A tryptophan, followed directly by a histidine, is the most distinctive residue at this largely helical site on a HepT-like domain-containing protein from Chloroflexota.

Target sequence: MIPRYQVYREKIATEFASIRRAADKARQAFQNSKRGGQDESFYLDSAALNAYGFYTGVERLFEWLTREFDEAVPGGSAWHCELLERMTIAVPDVRPAVIRVTTRDALEEYLRFRHIVRNSCACEFESGRIADLVNSLPQVLQDLEADLEKFREFLNAAKRADESPEQ

Starting design, an 80-residue minibinder: DDEKEEFFEDFFKLLLEMAGDAYDKGKINKEEYKEYQDRLKNLKKKINEVMSGDDDDDSDEILRELLKELVEILKELLRA

A model of the two together, with the target as the first chain:
């Protein structure tokens, strides 16, 4: 295996574990909010902020992948959307697509939520908005995990290419 | 109560990581990064003081105001 690609495979696994932990905390906080009582608003805030933390973790991983494989990082006011779009595009002779379009579409719901958090009053998140995001997390995680495993397989195959000359 | 303490610790960690990332990317300078660190340290002290005192309606209102300040830091870092 190319030594830096083994490091990349481990980095992806480590970062995904952190992403999963944020999603798990969001789900647990939302479950706690369903019990009602005086702490309901606090648990809704916790669920919202952990769901945001999930997305921040995904974005950080994708920015890192862009730096390692692509020469230019997206800039300008639309860079968040451009980053997600870039992850669906294969770069010839460099890398395959990192995620499927359906995974990108699901992640865009969390990017939209990021904008809502940025513009909202603190501690005023509505249960219905949070429920939709949190209930989608298990499927988004499963889809993201599958996509990242395919990318990690590409990195492993590059190891085998180094050991066997291509015809 | 323990869950509230864990939440604030996680939120501080998230905000410190975001401030560090903004500094590493050149979106904020060293002085701005230090100011975020100092603001977060100060808010952490205030929150810990309120949480170590008596649980009452006044304590909950103070924590809510301190959470608003944390959310303002989040909004600032999101603009970067």
């Amino acid at each position: 295996m190319i030594p830096r690609y083994q490091v990349y495979r481990e980095k992806i696994a480590t970062e995904f574990a952190s992403i999963r932990r944020a999603a798990d905390k969001a789900r647990q906080a939302f479950q706690n909010s369903k019990r009602g009582g005086q702490d309901e608003s606090f648990y809704l805030d916790s669920a919202a902020l952990n769901a945001y933390g999930f997305y921040t973790g995904v974005e950080r991983l994708f920015e890192w992948l862009t730096r390692e494989f692509d020469e230019a990082v997206p800039g300008g006011s639309a860079w968040h959307c451009e980053l997600l779009e870039r992850m669906t595009i294969a770069v010839p002779d460099v890398r395959p697509a990192v995620i499927r379009v359906t995974t990108r579409d699901a992640l865009e719901e969390y990017l939209r939520f990021r904008h809502i958090v940025r513009n909202s009053c603190a501690c005023e998140f509505e249960s219905g908005r949070i429920a939709d995001l949190v209930n989608s997390l298990p499927q988004v995680l499963q889809d993201l995990e599958a996509d990242l495993e395919k990318f990690r397989e590409f990195l492993n195959a590059a190891k085998r290419a180094d050991e066997s000359p291509e015809q | 109560d323990d869950e509230k303490e864990e939440f604030f610790e996680d939120f501080f960690k998230l905000l410190l990581e975001m401030a560090g990332d903004a500094y590493d990317k050149g979106k904020i300078n060293k002085e701005e990064y230090k100011e975020y660190q100092d603001r977060l340290k100060n808010l952490k002290k205030k929150i810990n003081e309120v949480m170590s005192g008596d649980d009452d309606d006044d304590s909950d209102e103070i924590l809510r105001e301190l959470l608003k300040e944390l959310v303002e830091i989040l909004k600032e870092l999101l603009r970067a």

Every structure and outcome here is a computed prediction, and none is a measurement. Substitutions are always in the binder, and each variant is built on and compared with the working design, the best so far. The starting design has no reliably predicted placement on the target, so it has no contacts to assign.

Q: What does E3L, which replaces an acid early in helix 1 with a hydrophobic side chain, do?

A: The variant is about level by the score and is not kept. Its placement remains uncertain.

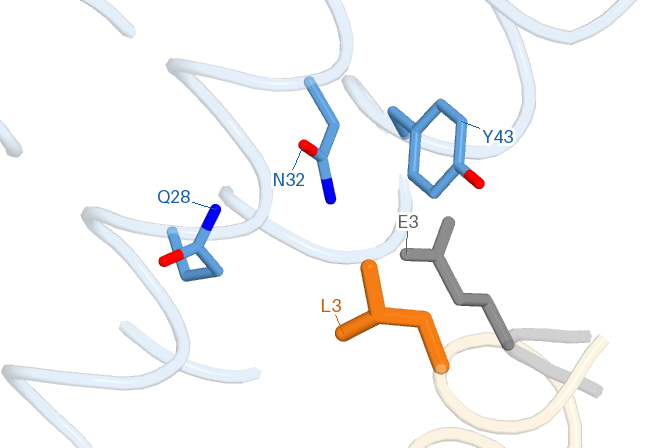
E3L near target Q28, N32 and Y43, with the old side chain gray, the new one orange and target residues blue. Here and below, any dashes link polar atoms that lie close in one sampled model; the text follows the consensus of the predictions, so the two can differ.

Q: How does E17I+K68M fare, removing one charge from helix 1 and another from helix 3?

A: The score hardly moves, and the start stays in place. Neither new side chain has a dependable target partner.

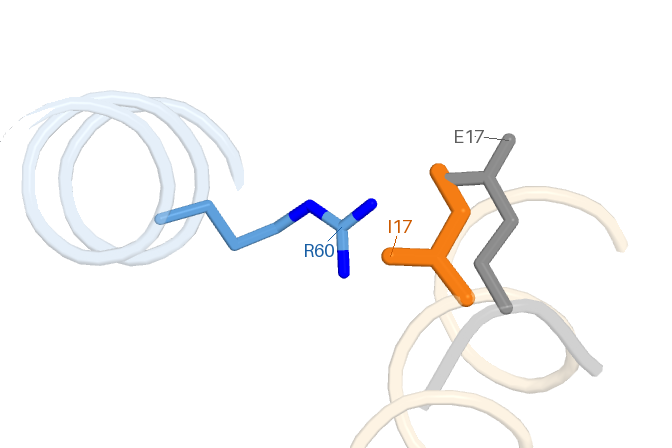
E17I near target R60.

Q: What about K27A, which trims a loop lysine?

A: It is another tie by the score, and is dropped. The binder still has no settled position.

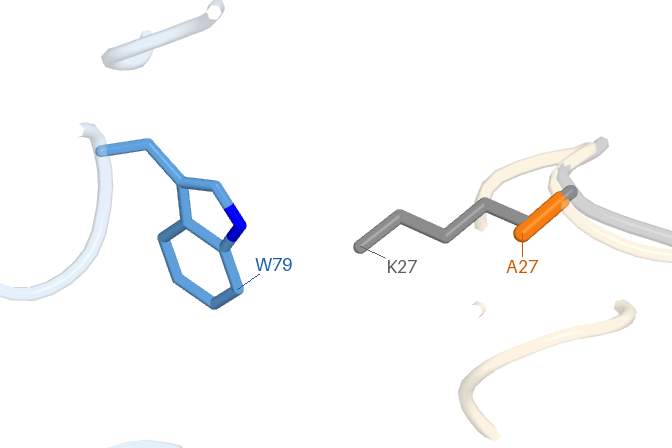
K27A near target W79.

Q: K4V+K75W replaces lysines in helices 1 and 3 with hydrophobic residues. What follows?

A: This variant is inferior by the score. With the pose unresolved, contacts cannot say which substitution is responsible.

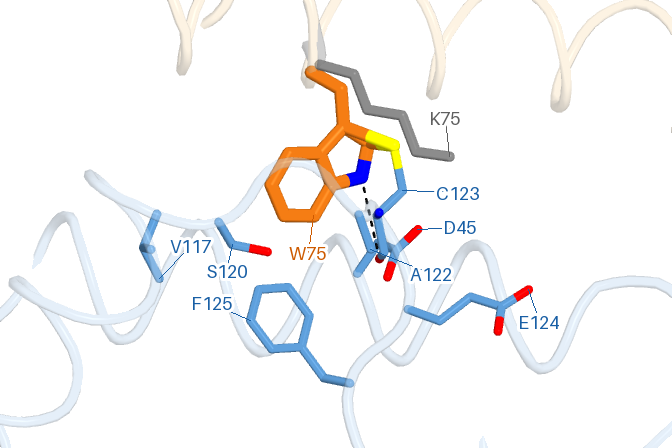
K75W near target V117, A122 and F125, with the old binder laid onto the new pose.

Q: E6G+E17Y+K75A removes two acids from helix 1 and a lysine from helix 3. How does it compare?

A: By the score it is inferior, again without a trustworthy pose. Glycine can loosen a helix, but its effect is not isolated here.

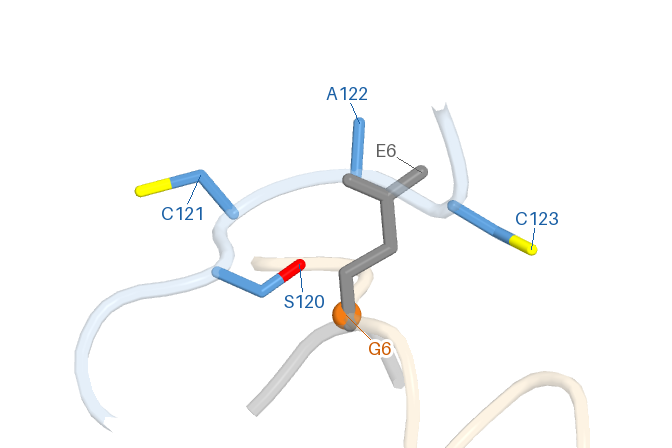
E6G near target S120 to C123, with the old binder laid onto the new pose.

Q: What comes of L67Q+K68A in helix 3, combined with L78H in the terminal loop?

A: The score is essentially unchanged and the variant is set aside. No clear interface emerges.

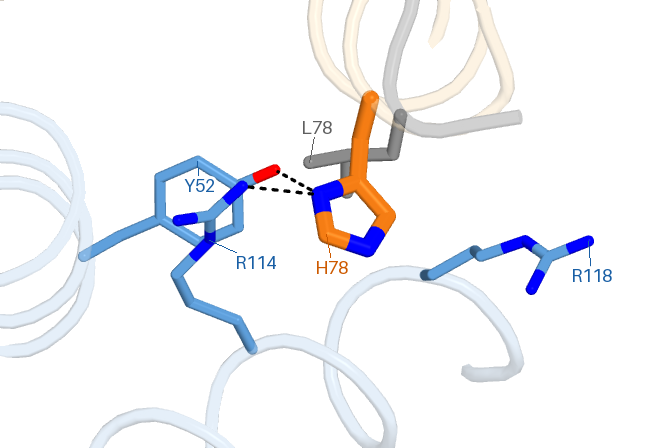
L78H near target Y52, R114 and R118.

Q: How does the binder take D10R+L78R, adding arginines to helix 1 and the terminal loop?

A: The pair is inferior by the score. Positive charge may suit this arginine-rich site poorly, but there is no reliable pose to check that against.

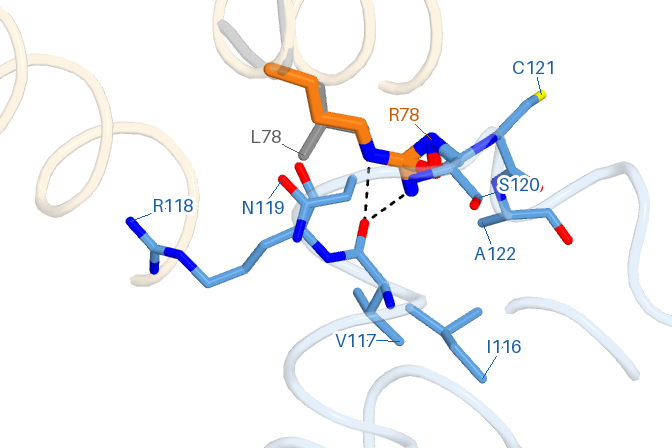
L78R near target V117, R118 and S120, with the old binder laid onto the new pose.

Q: K25R+L78A keeps a positive charge at the end of helix 1 and shrinks the terminal-loop leucine. What happens?

A: It is superior by the score and becomes the working design, now with a credible pose. Binder R25 forms a salt bridge with target E63 and lies against target W79, while binder A78 meets target R118. Arginine's flat, charged tip suits an acid beside an aromatic ring, and alanine may let the tail approach more closely. Either substitution could account for the gain.

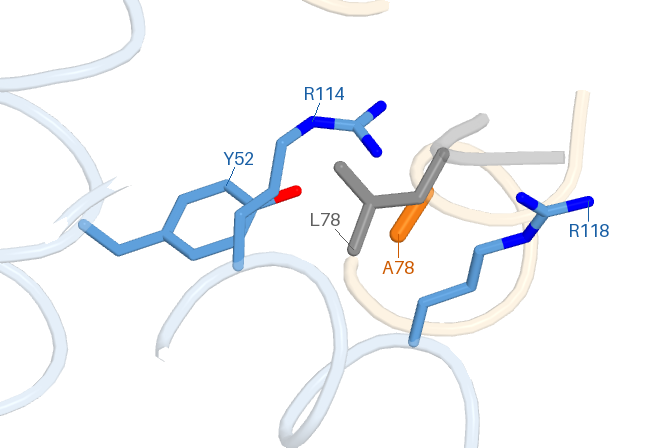
L78A near target Y52, R114 and R118.

Q: In helix 1, binder E6 makes a salt bridge with target K25, and binder L14 rests on target G53 and T56. What does E6V+L14E do?

A: The result is inferior by the score. Binder V6 has no lasting contact, E14 pairs with target R60, and R25 comes near the like-charged target R67. The new salt bridge probably fails to repay the loss of the old one and of the leucine's nonpolar fit.

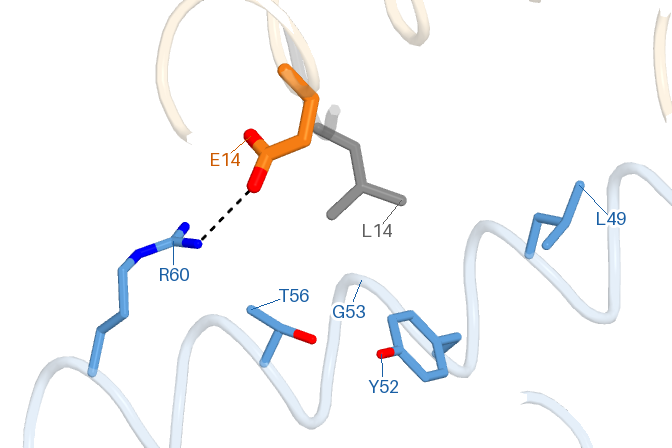
L14E near target G53, T56 and R60.

Q: Binder K75, in helix 3, hydrogen-bonds to the backbone of target A122. How does K75F compare?

A: It is inferior by the score, although the ring touches target V117, S120, C123, E124 and F125. Binder V71 also gains contact with target F125, L74 with target L49, and R79 with the backbone of target S120. This target loop may prefer lysine's hydrogen-bonding tip, consistent with the earlier variants carrying tryptophan or alanine here.

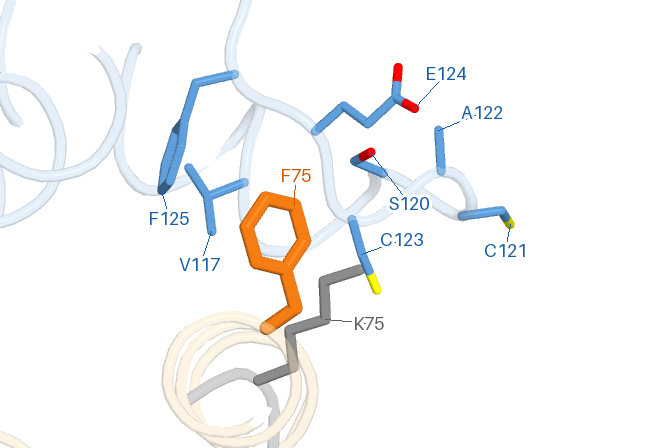
K75F near target V117, A122 and F125.

Q: Binder K4 forms a salt bridge with target D39 and leans on target F42, while binder D60, in helix 3, has no consistent partner. What is the effect of K4N+D60G?

A: The variant is inferior by the score, and its placement becomes uncertain. Asparagine lacks lysine's charge and reach, and glycine may weaken helix 3, so either could be responsible.

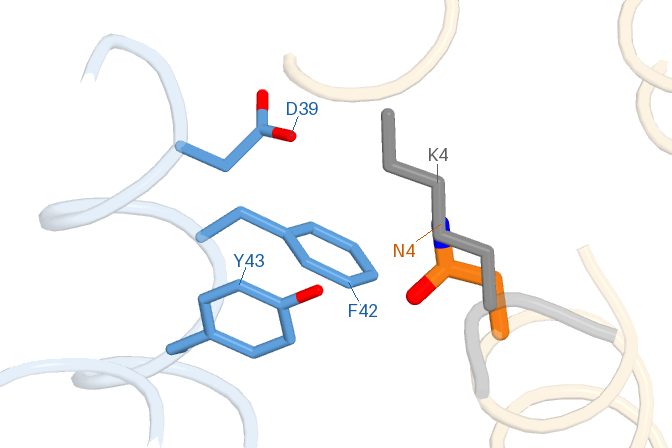
K4N near target D39, F42 and Y43.

Q: Binder M18, in helix 1, sits against target Y52. What does M18W change?

A: By the score, tryptophan is inferior. It keeps target Y52 and adds G53 and T56, so lost contact is not the explanation. A rigid ring may fit this helix surface less comfortably than flexible methionine.

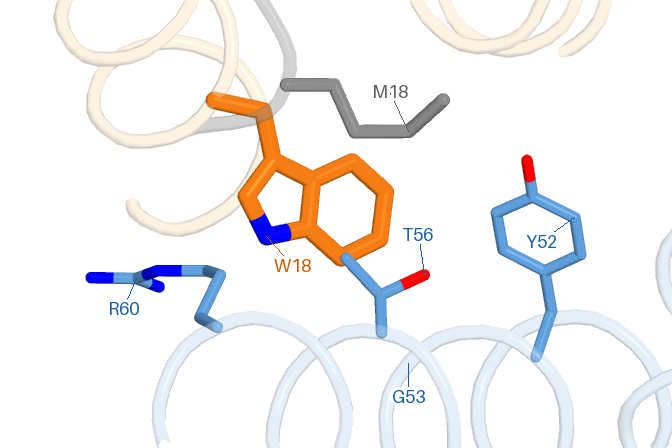
M18W near target Y52, G53 and T56.

Q: In helix 3, binder D60 lacks a regular partner and binder L74 nestles against target Y52 and V117. How does D60A+L74R fare?

A: It is far inferior by the score, and the pose is no longer dependable. A charge forced into a hydrophobic contact is the likely cause, though the other variant that removed the acid at binder position 60 also lost its pose.

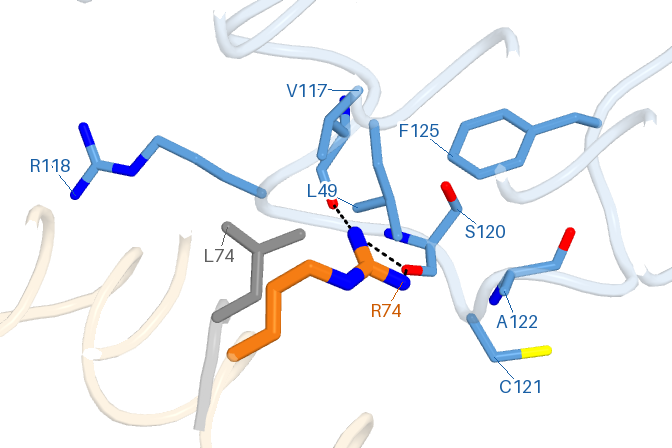
L74R near target L49, V117 and R118.

Q: Binder K13, in helix 1, makes no sustained target contact. What does reversing its charge with K13D do?

A: The two are roughly equal by the score, so lysine stays. Binder D13 also finds no partner. Elsewhere, binder E3 pairs with target R35 and binder K75 meets target R118, to no evident benefit.

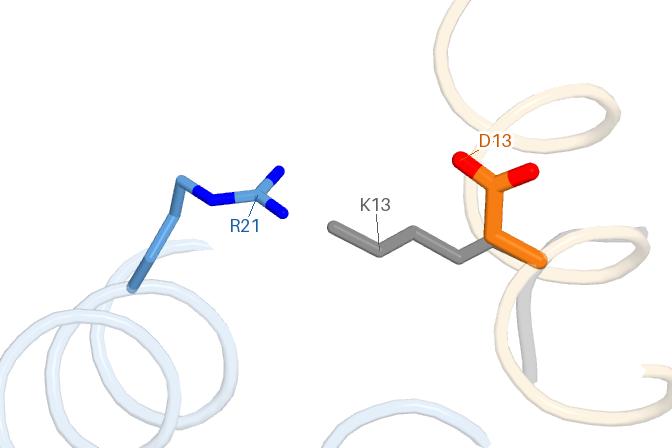
K13D near target R21.

Q: Binder A78, in the terminal loop, touches target R118. What does adding a hydroxyl with A78S do?

A: Serine is superior by the score and is carried forward. It keeps the contact with target R118, and its backbone hydrogen-bonds to target R114. A small polar residue may help the tail settle among these arginines, whereas the variants with bulkier histidine or arginine here brought no gain.

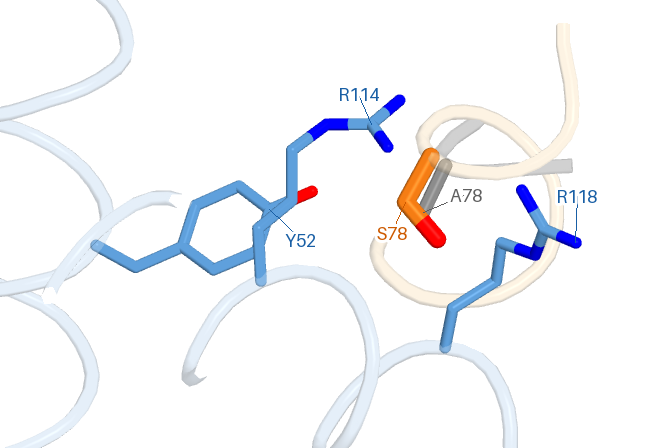
A78S near target Y52, R114 and R118.

Q: Binder L16 in helix 1 and E76 in helix 3 have no stable target contacts, and binder K27, in a loop, only grazes target W79. What comes of L16M+K27E+E76M?

A: The variant is far superior by the score and becomes the working design, yet none of the new residues holds a target contact. Binder M18 gains target T56, V71 gains target L49, and the backbone of A80 hydrogen-bonds to target W79. Binder D10 loses its salt bridge with target K25, and binder R25 leaves target W79. The effect seems indirect, perhaps a shift in how the helices sit, and no single substitution can be credited.

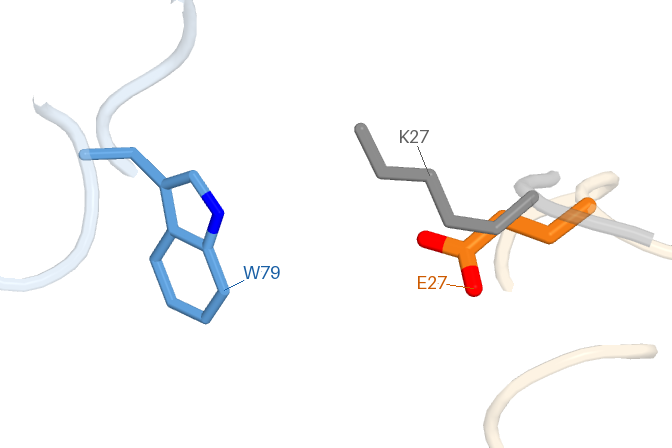
K27E near target W79.

Q: Binder K4 still engages target D39 and F42, and binder K68, in helix 3, just brushes target C123. Both keep their charge in K4R+K68R. How does it compare?

A: It is far inferior by the score. Binder R4 retains both partners, R68 has none, and E3 gains a salt bridge with target R35. Binder A80 loses its backbone hydrogen bond to target W79, but these small changes do not explain so large a drop.

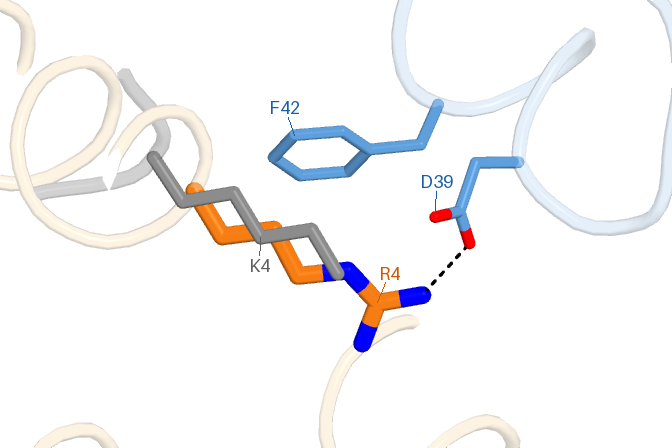
K4R near target D39 and F42.

Q: Binder D60 now hydrogen-bonds to target Q38 and lies near the like-charged target D39, while binder E72, also in helix 3, contacts nothing steadily. What does D60E+E72K do?

A: It is comparable by the score and is not adopted. Binder E60 rests against target Q38 and remains close to target D39, and K72 finds no partner. The local chemistry is little altered, which fits the tie.

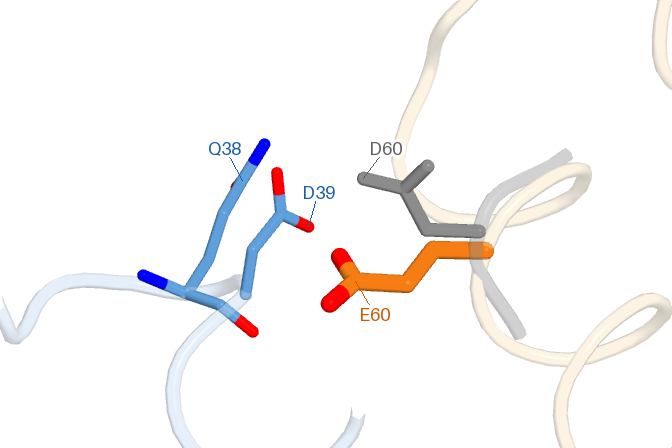
D60E near target Q38 and D39.

The best design overall carries L16M+K25R+K27E+E76M+L78S. It is far superior to the start by the score, and its interface is predicted with confidence.

Final sequence: DDEKEEFFEDFFKLLMEMAGDAYDRGEINKEEYKEYQDRLKNLKKKINEVMSGDDDDDSDEILRELLKELVEILKMLSRA

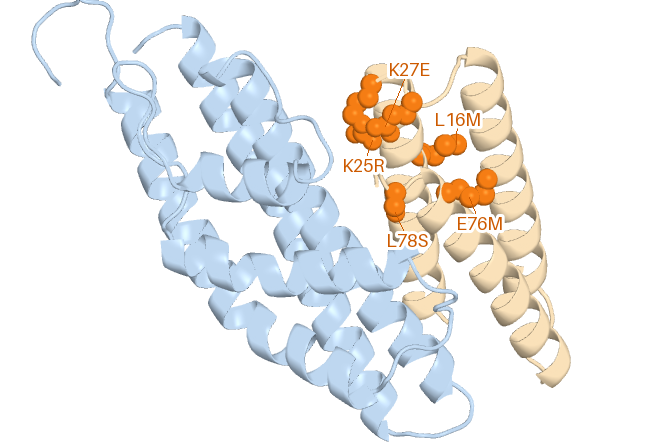
The whole final complex, with the target pale blue, the binder pale orange and side chains that differ from the start as orange spheres.

For this target, the predictions favor a hydrophobic strip bordered by complementary charges. Binder F7, F8 and F11 together cover target F42, S46 and L49, while binder L14 and M18 meet target G53 and T56. From helix 3, binder V71 and L74 supply nonpolar side chains for target L49 and Y52. Around this strip, binder K4 pairs with target D39, and the binder's acids meet target bases: E6 with K25, D10 with R21, and E17 and D21 with R60. Several of these positions were never varied, so their role rests on the modelled structure alone.

At the binder's tail, the predictions favor lysine at 75, hydrogen-bonding to the backbone of target S120, and a small residue at 78, best of those tried serine, which hydrogen-bonds to target Y52 and R118. Binder R79 pairs with target E63 and lies against target W79, and the last two binder residues add backbone hydrogen bonds around target W79 and H80.

The predictions disfavor large aromatic rings at binder positions 18 and 75. Less certainly, because the substitutions came in combination, they disfavor charges at 14 or 74, replacing lysine at 4, and removing the acids at 6 or 60. Touching more target residues does not by itself improve predicted binding, and positions away from the interface can matter a great deal.